Designing an antibody against a putative pre-16S rRNA nuclease

The target is a putative pre-16S rRNA nuclease from a candidate division Zixibacteria bacterium. Its binding site spans a loop, the adjoining strand and nearby helices, mixing hydrophobic side chains with several arginines.

Target sequence: MLTVLMLHMANGLRIYLRMRIMAIDFGTKKIGLAFTDPTLSFVSRTLTLRVKSEKEAAQKAVEFVSSEDVHKIILGYPLNDDGTKSEMTHRVEDFRKRLEQLVDIEIEYSDERYTSEEAEKYLHQMGKSIKGNKNRIDAISAALILNDYLGEQRR

Starting antibody Fv: VH: EVQLLESGGGLVQPGGSLRLSCAASGFTYIDYLDSWVRQAPGKGLEWVSAIIVLSGYTYYADSVKGRFTISRDNSKNTLYLQMNSLRAEDTAVYYCVKVRGKIDGGLGDYEESWGRGTTVTVSS VL: QSVLTQPPSVSEAPGQRVTIACSGSSSNIEGGIVSWYQQLPGKAPTLLIYYNDERASGVSDRFSGSKSGTSASLAISGLQSEDEADYYCAARVNKSPYEVFGGGTKVTVL

Predicted complex (target, then binder):
């Protein structure tokens, strides 16, 4: 039904498929967002948002679900190095529940234990100071989360 | 504003090798997808290769698989194309193409930058 | 030859509208996204249209793109002498950064 409807409408009405995937690197003061291109081939855009609460974070993230035609969310899951849950893990679980109250799209966890280290390493390789680039870490971390997901889909 | 500068082109005999480079200035961008596109003299555009910058996954046109290798050096913010076993039909201007986003902006427009190209001539 | 088919050339008088067709298949245009490029004589290509119908930053609203089925189209309204260039369509297939190009169309302003 949906696939046939989209193909029919695209032939006559230029209807865009709901194709993008959004990744979220959740934090209590900032969230990192990353978005795929419409063909789900690569990350094409990122954003860092400052937030005052988990409620505000969820509300702002959901606005992008609508405006960017997002059909799936990849949510970073920040376990301790030994695989046990941290306080931030529990905050992310609460954040997911808030998202589920606001949208009816698939949400999948993705391991993010090392994405901040990878983002810092990337910035260091590019010759940038980590202290002056903290906003960039969140955006790059979200992109790493999403690129890992896309890479798993290709395997 | 960012400029992309290709280098490494030249005249080479069939079977030879060249390494193309594409340097990008500025660290206000995240590079998402880097590509090489070529244009033979008097002909149209042909996609050659791409690398997804943060993951390192690489893709090649069938015409160059096994002979060309795309890579990056992040410390130099430089994209490379190693071309081996060159053939006459590889003669072209090679363009560096980058899909990029500004790090400190909001969710912006799609940004795709093309370099000026570097010429490869494969001739006996 | 090119995977996407474009007419080799089109001509029209100044101030008029010209349309460039781009024909593909279900595996490229229909199932993917279309871009359009302008290449002025002796210059590198520049992006005009991305995501089927979105204008790149700084591109005049005289340029418009559309896609229907396995075909795409670029329209140039209010044709000006500086629009004389080669125009290429391109398609990116789903879940792949591979791109295929049209053969190019030379626009002549009469």
């Amino acid at each position: 039904m949906l696939t046939v409807l989209m193909l029919h409408m695209a032939n006559g009405l230029r209807i865009y498929l709901r194709m993008r995937i959004m990744a979220i690197d959740f934090g209590t003061k900032k969230i990192g967002l990353a978005f795929t291109d419409p063909t789900l081939s690569f990350v094409s855009r990122t954003l860092t948002l400052r937030v005052k609460s988990e409620k505000e974070a969820a509300q702002k993230a959901v606005e992008f679900v609508s405006s960017e035609d997002v059909h799936k969310i990849i949510l970073g899951y920040p376990l301790n190095d030994d695989g046990t849950k941290s306080e931030m893990t529990h905050r992310v679980e609460d954040f997911r529940k808030r998202l589920e109250q606001l949208v009816d799209i698939e949400i999948e966890y993705s391991d993010e234990r090392y994405t901040s280290e990878e983002a810092e390493k990337y910035l260091h390789q590019m010759g940038k100071s980590i202290k002056g680039n903290k906003n960039r870490i969140d955006a790059i971390s979200a992109a790493l989360i999403l690129n890992d997901y896309l890479g798993e889909q290709r395997r | 504003e960012v400029q992309l500068l290709e280098s490494g082109g030249g005249l080479v005999q069939p079977g030879g090798s060249l390494r193309l480079s594409c340097a990008a200035s500025g660290f206000t961008y995240i590079d998402y997808l880097d590509s090489w596109v070529r244009q033979a003299p008097g002909k149209g555009l042909e996609w050659v290769s791409a690398i997804i910058v943060l993951s390192g996954y690489t893709y090649y046109a069938d015409s160059v698989k096994g002979r060309f290798t795309i890579s990056r050096d992040n410390s130099k913010n430089t994209l490379y194309l190693q071309m081996n076993s060159l053939r006459a039909e590889d003669t072209a201007v090679y363009y560096c193409v980058k899909v990029r986003g500004k790090i400190d902006g909001g969710l912006g427009d799609y940004e795709e930058s093309w370099g000026r190209g570097t010429t490869v001539t494969v001739s006996s | 030859q090119s995977v996407l088919t474009q007419p080799p050339s089109v001509s029209e008088a100044p101030g008029q509208r010209v349309t460039i067709a781009c024909s593909g298949s279900s595996s490229n245009i229909e199932g993917g996204i279309v871009s359009w490029y302008q290449q002025l004589p002796g210059k590198a290509p520049t992006l005009l249209i991305y995501y089927n119908d979105e204008r790149a930053s700084g591109v005049s609203d005289r340029f418009s793109g559309s896609k229907s089925g396995t075909s795409a189209s670029l329209a140039i309204s209010g044709l000006q002498s500086e629009d004389e260039a080669d125009y290429y369509c391109a398609a990116r297939v789903n879940k792949s950064p591979y791109e295929v190009f049209g053969g190019g169309t030379k626009v002549t302003v009469l």

All structures and binding effects described here come from computation, not experiment. Antibody residues are marked HC (heavy chain) or LC (light chain) and numbered sequentially along each chain; unmarked residues belong to the target. Each design is made from and compared with the reference, the best design so far, which is initially the starting antibody.

What happens with Y to F at HC position 32 and G to P at HC position 105?

Result: Predicted binding is about unchanged, and the reference stays. In CDR-H1, HC F32 still lies along V43 through T46 but gives up the tyrosine's hydrogen bonds to T46, suggesting that the ring matters more than the hydroxyl. HC P105, in CDR-H3, finds no steady contact.

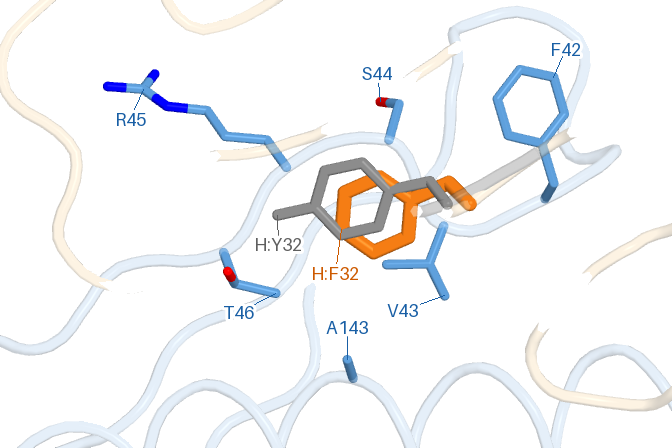
Y to F at HC position 32 beside F42 through T46, with the old side chain gray, the new one orange and target residues blue. The close-ups each come from a single predicted structure, whose polar contacts are dashed; the text counts only contacts that most of the models share.

How about Y to E at HC position 57 with N to F at LC position 94?

Result: This design comes out ahead in the prediction and becomes the reference. HC position 57, in CDR-H2, trades contact with G151 for a salt bridge to R154. In CDR-L3, LC F94 rests against T39 and L40, where asparagine only grazed the loop. Charge pairing, added nonpolar contact or both could explain the gain.

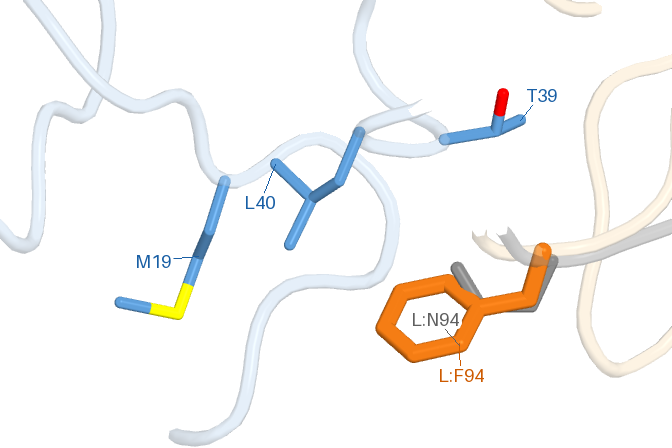
N to F at LC position 94, with M19, T39 and L40.

What follows from Y to I at HC position 32 and F to I at LC position 94?

Result: Predicted affinity decreases sharply, so neither is kept. HC I32 touches F42 through S44 but no longer reaches R45 or T46, and LC I94 loses the ring's packing against T39 and L40. Isoleucine is hydrophobic too, but its shorter, branched shape appears unable to cover the same surfaces.

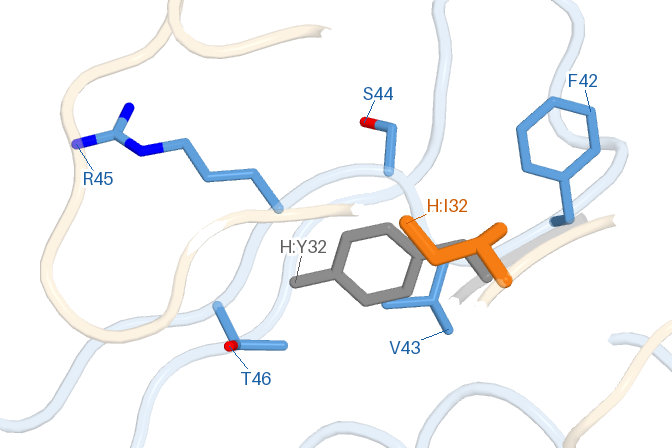
Y to I at HC position 32, with F42 through T46.

How does I to A at HC position 52 fare with Y to H at LC position 51?

Result: The pair underperforms in silico and is dropped. Alanine in CDR-H2 loses the isoleucine's contact with F42. In CDR-L2, LC H51 still meets P38, but the backbone hydrogen bond to R18 disappears. Either loss could contribute.

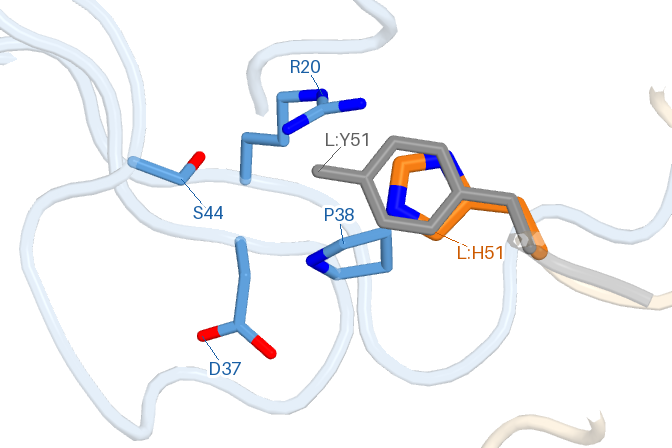
Y to H at LC position 51, with R20, D37 and P38.

What do Y to F at HC position 29 and I to F at LC position 33 do?

Result: The prediction is roughly level, leaving the reference in place. Neither ring at HC position 29 steadily touches the target. LC F33, in CDR-L1, keeps P38 and T39 and also reaches L17 and R18, but the extra contact brings no evident benefit.

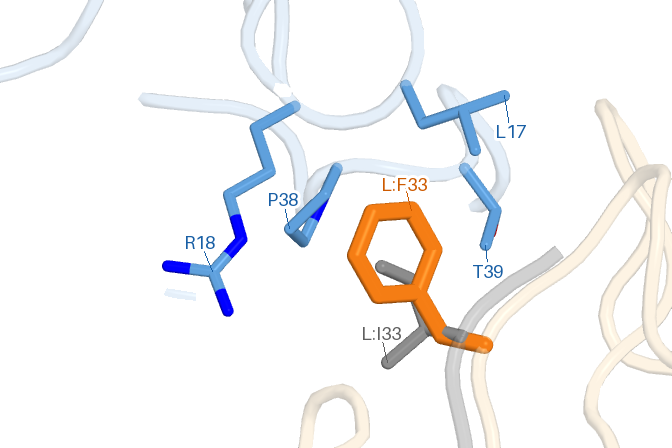
I to F at LC position 33, with L17, R18, P38 and T39.

What if I to F at LC position 33 accompanies Y to I at HC position 32?

Result: This design is predicted to bind much more weakly and is set aside. HC I32 again loses R45 and T46, while HC I52 and HC V99 lose F42. LC F33 retains P38 and T39 and was tolerated in the previous design, making HC I32 the likelier cause.

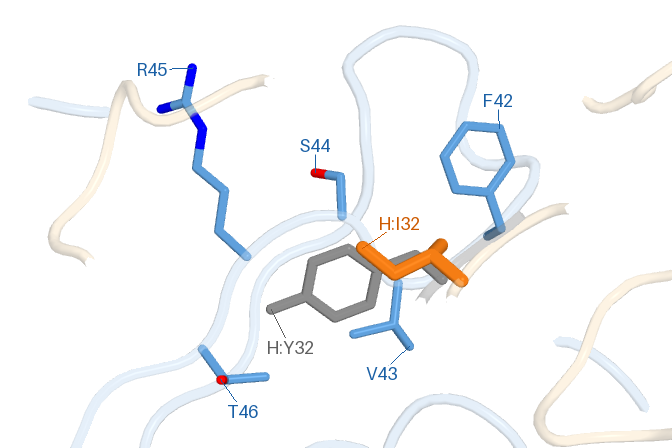
Y to I at HC position 32, beside target residues F42 through T46.

What comes of L to A at HC position 54 and R to S at LC position 92?

Result: Predicted binding is greatly reduced, and the reference stands. In CDR-H2, HC A54 keeps Y122 and meets N147 but loses I140. In CDR-L3, LC S92 gives up the arginine's contact with F42 and merely brushes T39. Shortening both side chains probably leaves hydrophobic target surface less well covered.

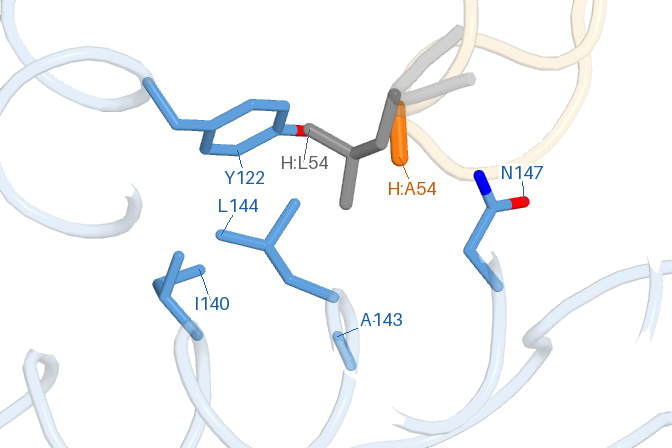
L to A at HC position 54, with Y122, I140 and N147.

How does the antibody respond to I to H at both HC positions 30 and 52?

Result: It falls far behind in the prediction, and both isoleucines stay. HC H30, in CDR-H1, leaves I140 to contact and hydrogen-bond with Y122. HC H52 exchanges contact with F42 for a hydrogen bond to the S41 backbone. These polar links apparently cannot replace the hydrophobic packing.

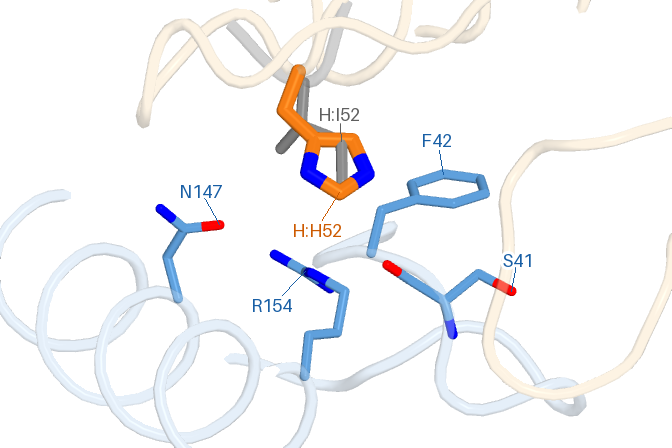
I to H at HC position 52, with S41 and F42.

What about Y to I at HC position 32 with D to V at LC position 53?

Result: Predicted affinity decreases, and the design is discarded. HC I32 once more falls short of R45 and T46. LC V53, in CDR-L2, only skims L13, where aspartate had no steady contact. The recurring setback with different partners suggests that isoleucine fits HC position 32 poorly.

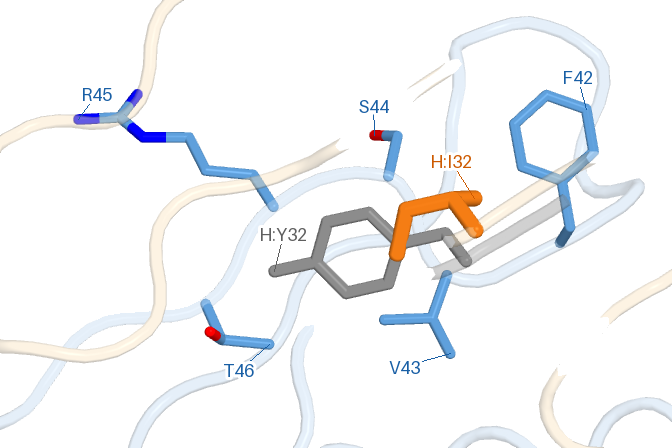
Y to I at HC position 32, shown with F42 through T46.

Where do F to L at HC position 27 and I to P at HC position 103 lead?

Result: Predicted binding stays about the same, and neither is adopted. HC L27, in CDR-H1, lightly touches M126, K128 and R136, where phenylalanine had no stable partner. In CDR-H3, HC P103 lies against R136 as isoleucine did, so the interface changes little.

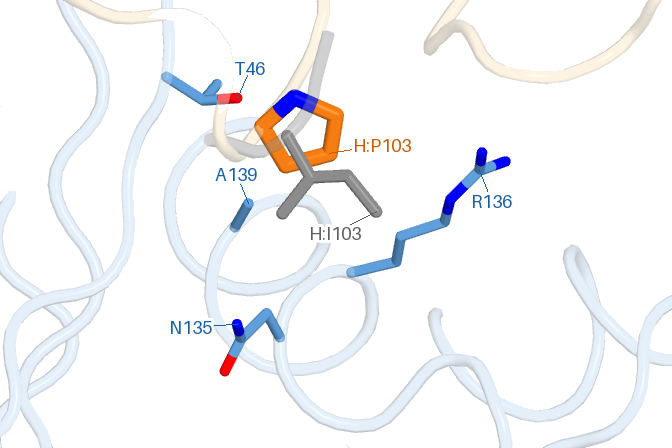
I to P at HC position 103, with T46, R136 and A139.

What happens with I to E at HC position 103 and G to P at HC position 105?

Result: Predicted binding is improved, making this the reference. HC E103 replaces packing against R136 with a backbone hydrogen bond to it. HC P105 settles against L47, R136 and A139, where glycine had no steady contact, and HC Y29 now engages T46, R136 and I140. The same proline brought no gain in the first design, so the benefit may depend on the glutamate, whose charge complements R136.

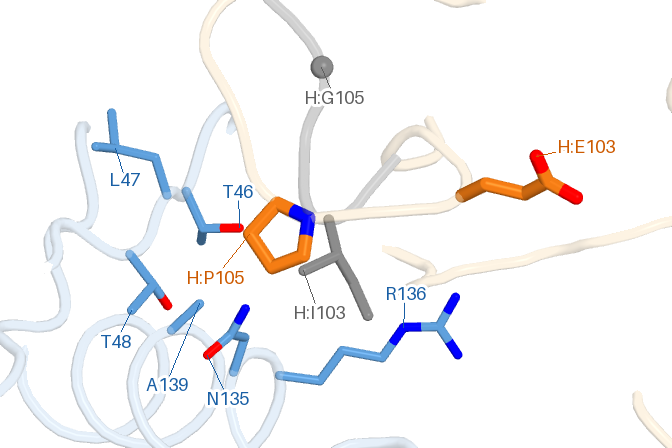
I to E at HC position 103 and G to P at HC position 105 near L47, R136 and A139, with the old binder overlaid on the new pose.

How do E to G at HC position 57 and G to V at HC position 106 perform?

Result: Weaker binding is predicted, so the reference is retained. HC G57 cannot form the salt bridge to R154, while HC V106, in CDR-H3, makes only glancing contact, as glycine did. The missing bridge is a plausible cause, although HC E103 gains one to R136 and other contacts shift.

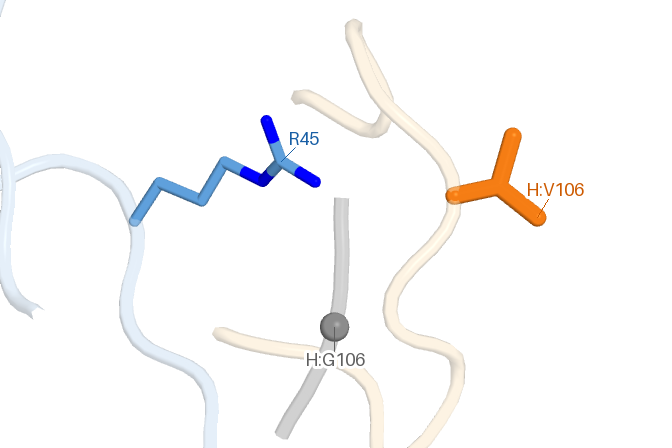
G to V at HC position 106 near R45, with the old binder overlaid on the new pose.

What is the effect of Y to F at HC position 32 with V to Y at HC position 99?

Result: The design outperforms the reference in silico and replaces it. HC F32 covers F42 through T46 without the former hydrogen bonds, and HC Y99, in CDR-H3, meets F42 with a larger, aromatic side chain. HC E103 now forms a salt bridge with R136, and HC D109 pairs with R20 and hydrogen-bonds to S44. Since HC F32 brought no gain earlier, HC Y99 may be responsible, though it is not tested alone.

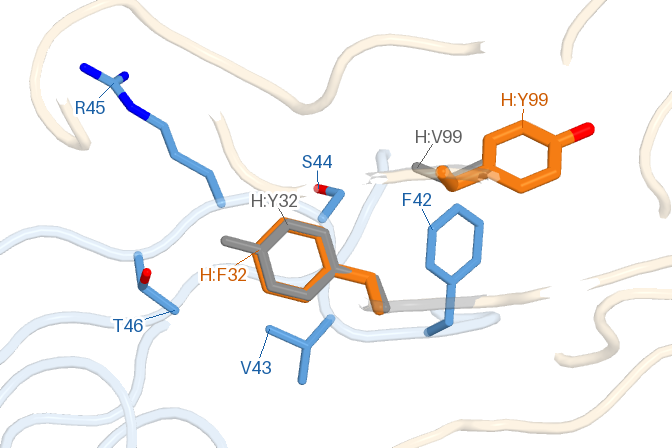
Y to F at HC position 32 and V to Y at HC position 99, with F42 through T46.

What follows from F to E at HC position 32 and G to Q at LC position 31?

Result: Predicted affinity drops steeply, and neither is carried forward. HC E32 only grazes F42 and V43, where the ring covered the stretch through T46. LC position 31, in CDR-L1, has no steady contact before or after. Replacing a broad nonpolar face with a charged group is the likelier problem.

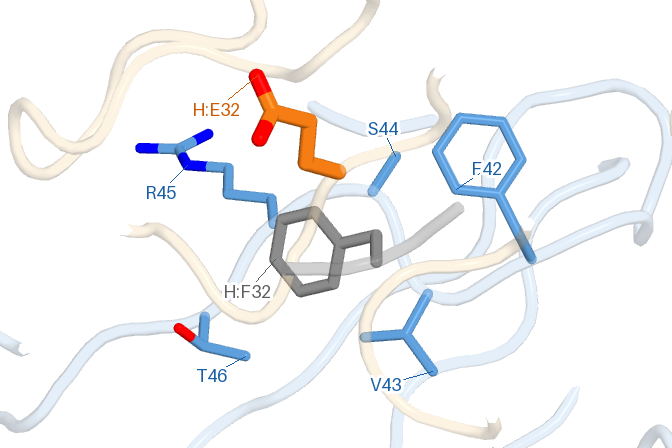
F to E at HC position 32, with F42 through T46.

How about P to G at HC position 105 with F to S at LC position 94?

Result: The design roughly ties in the prediction, so the reference stays. HC G105 only brushes the strand where proline rested on L47. LC S94 leaves T39 and L40 but contacts and hydrogen-bonds to R18. New contacts may offset the losses, and neither replaced residue appears essential.

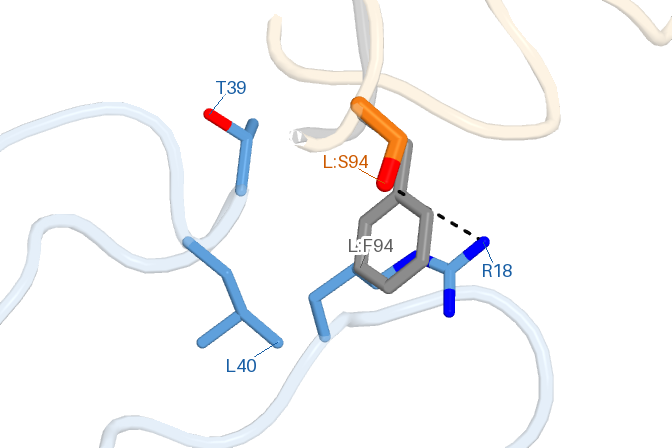
F to S at LC position 94, with R18, T39 and L40.

What do D to S at HC position 31 and G to T at LC position 31 do?

Result: Much weaker binding is predicted, and both are rejected. In CDR-H1, HC S31 loses the backbone hydrogen bond to Y122, while HC F27 loses K128 and HC Y29 loses T46 and R136. LC T31 gains only faint contact with L17. Aspartate may help shape CDR-H1, but the LC glycine could also matter, since both designs replacing it fare badly.

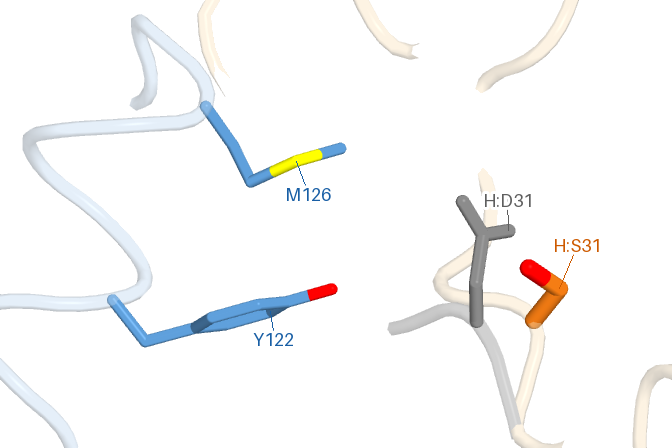
D to S at HC position 31, with Y122 and M126.

The best design overall is the reference established by the HC F32 and HC Y99 pair. It is predicted to bind far more tightly than the starting antibody, with a confidently modelled interface. Its HC substitutions are Y to F at position 32, Y to E at 57, V to Y at 99, I to E at 103 and G to P at 105, alongside N to F at LC position 94.

Final sequence: VH: EVQLLESGGGLVQPGGSLRLSCAASGFTYIDFLDSWVRQAPGKGLEWVSAIIVLSGETYYADSVKGRFTISRDNSKNTLYLQMNSLRAEDTAVYYCVKYRGKEDPGLGDYEESWGRGTTVTVSS VL: QSVLTQPPSVSEAPGQRVTIACSGSSSNIEGGIVSWYQQLPGKAPTLLIYYNDERASGVSDRFSGSKSGTSASLAISGLQSEDEADYYCAARVFKSPYEVFGGGTKVTVL

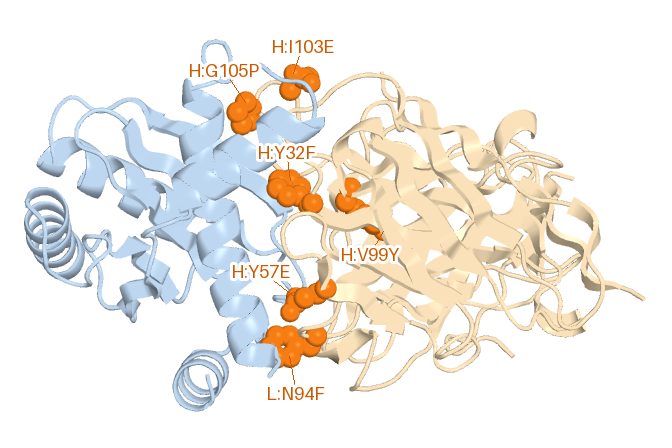
The final complex, with the target pale blue, the binder pale orange and side chains that differ from the start as orange spheres.

What does this target want from a binder? Because the substitutions come in pairs, individual preferences are inferred. The predictions most consistently favor an aromatic ring, F or Y, at HC position 32, spanning F42 through T46. They also favor substantial side chains around F42, such as HC Y99 and LC R92, and hydrophobic HC L54 against Y122 and I140. Acidic HC E57, HC E103 and HC D109 complement R154, R136 and R20, respectively. LC positions 33 and 94 and HC position 105 appear more tolerant.

The predictions argue against isoleucine or glutamate at HC position 32, histidines in place of HC I30 and HC I52, and very small side chains at HC positions 52, 54 and 57 or LC position 92. They also favor leaving HC D31 and LC G31 in place.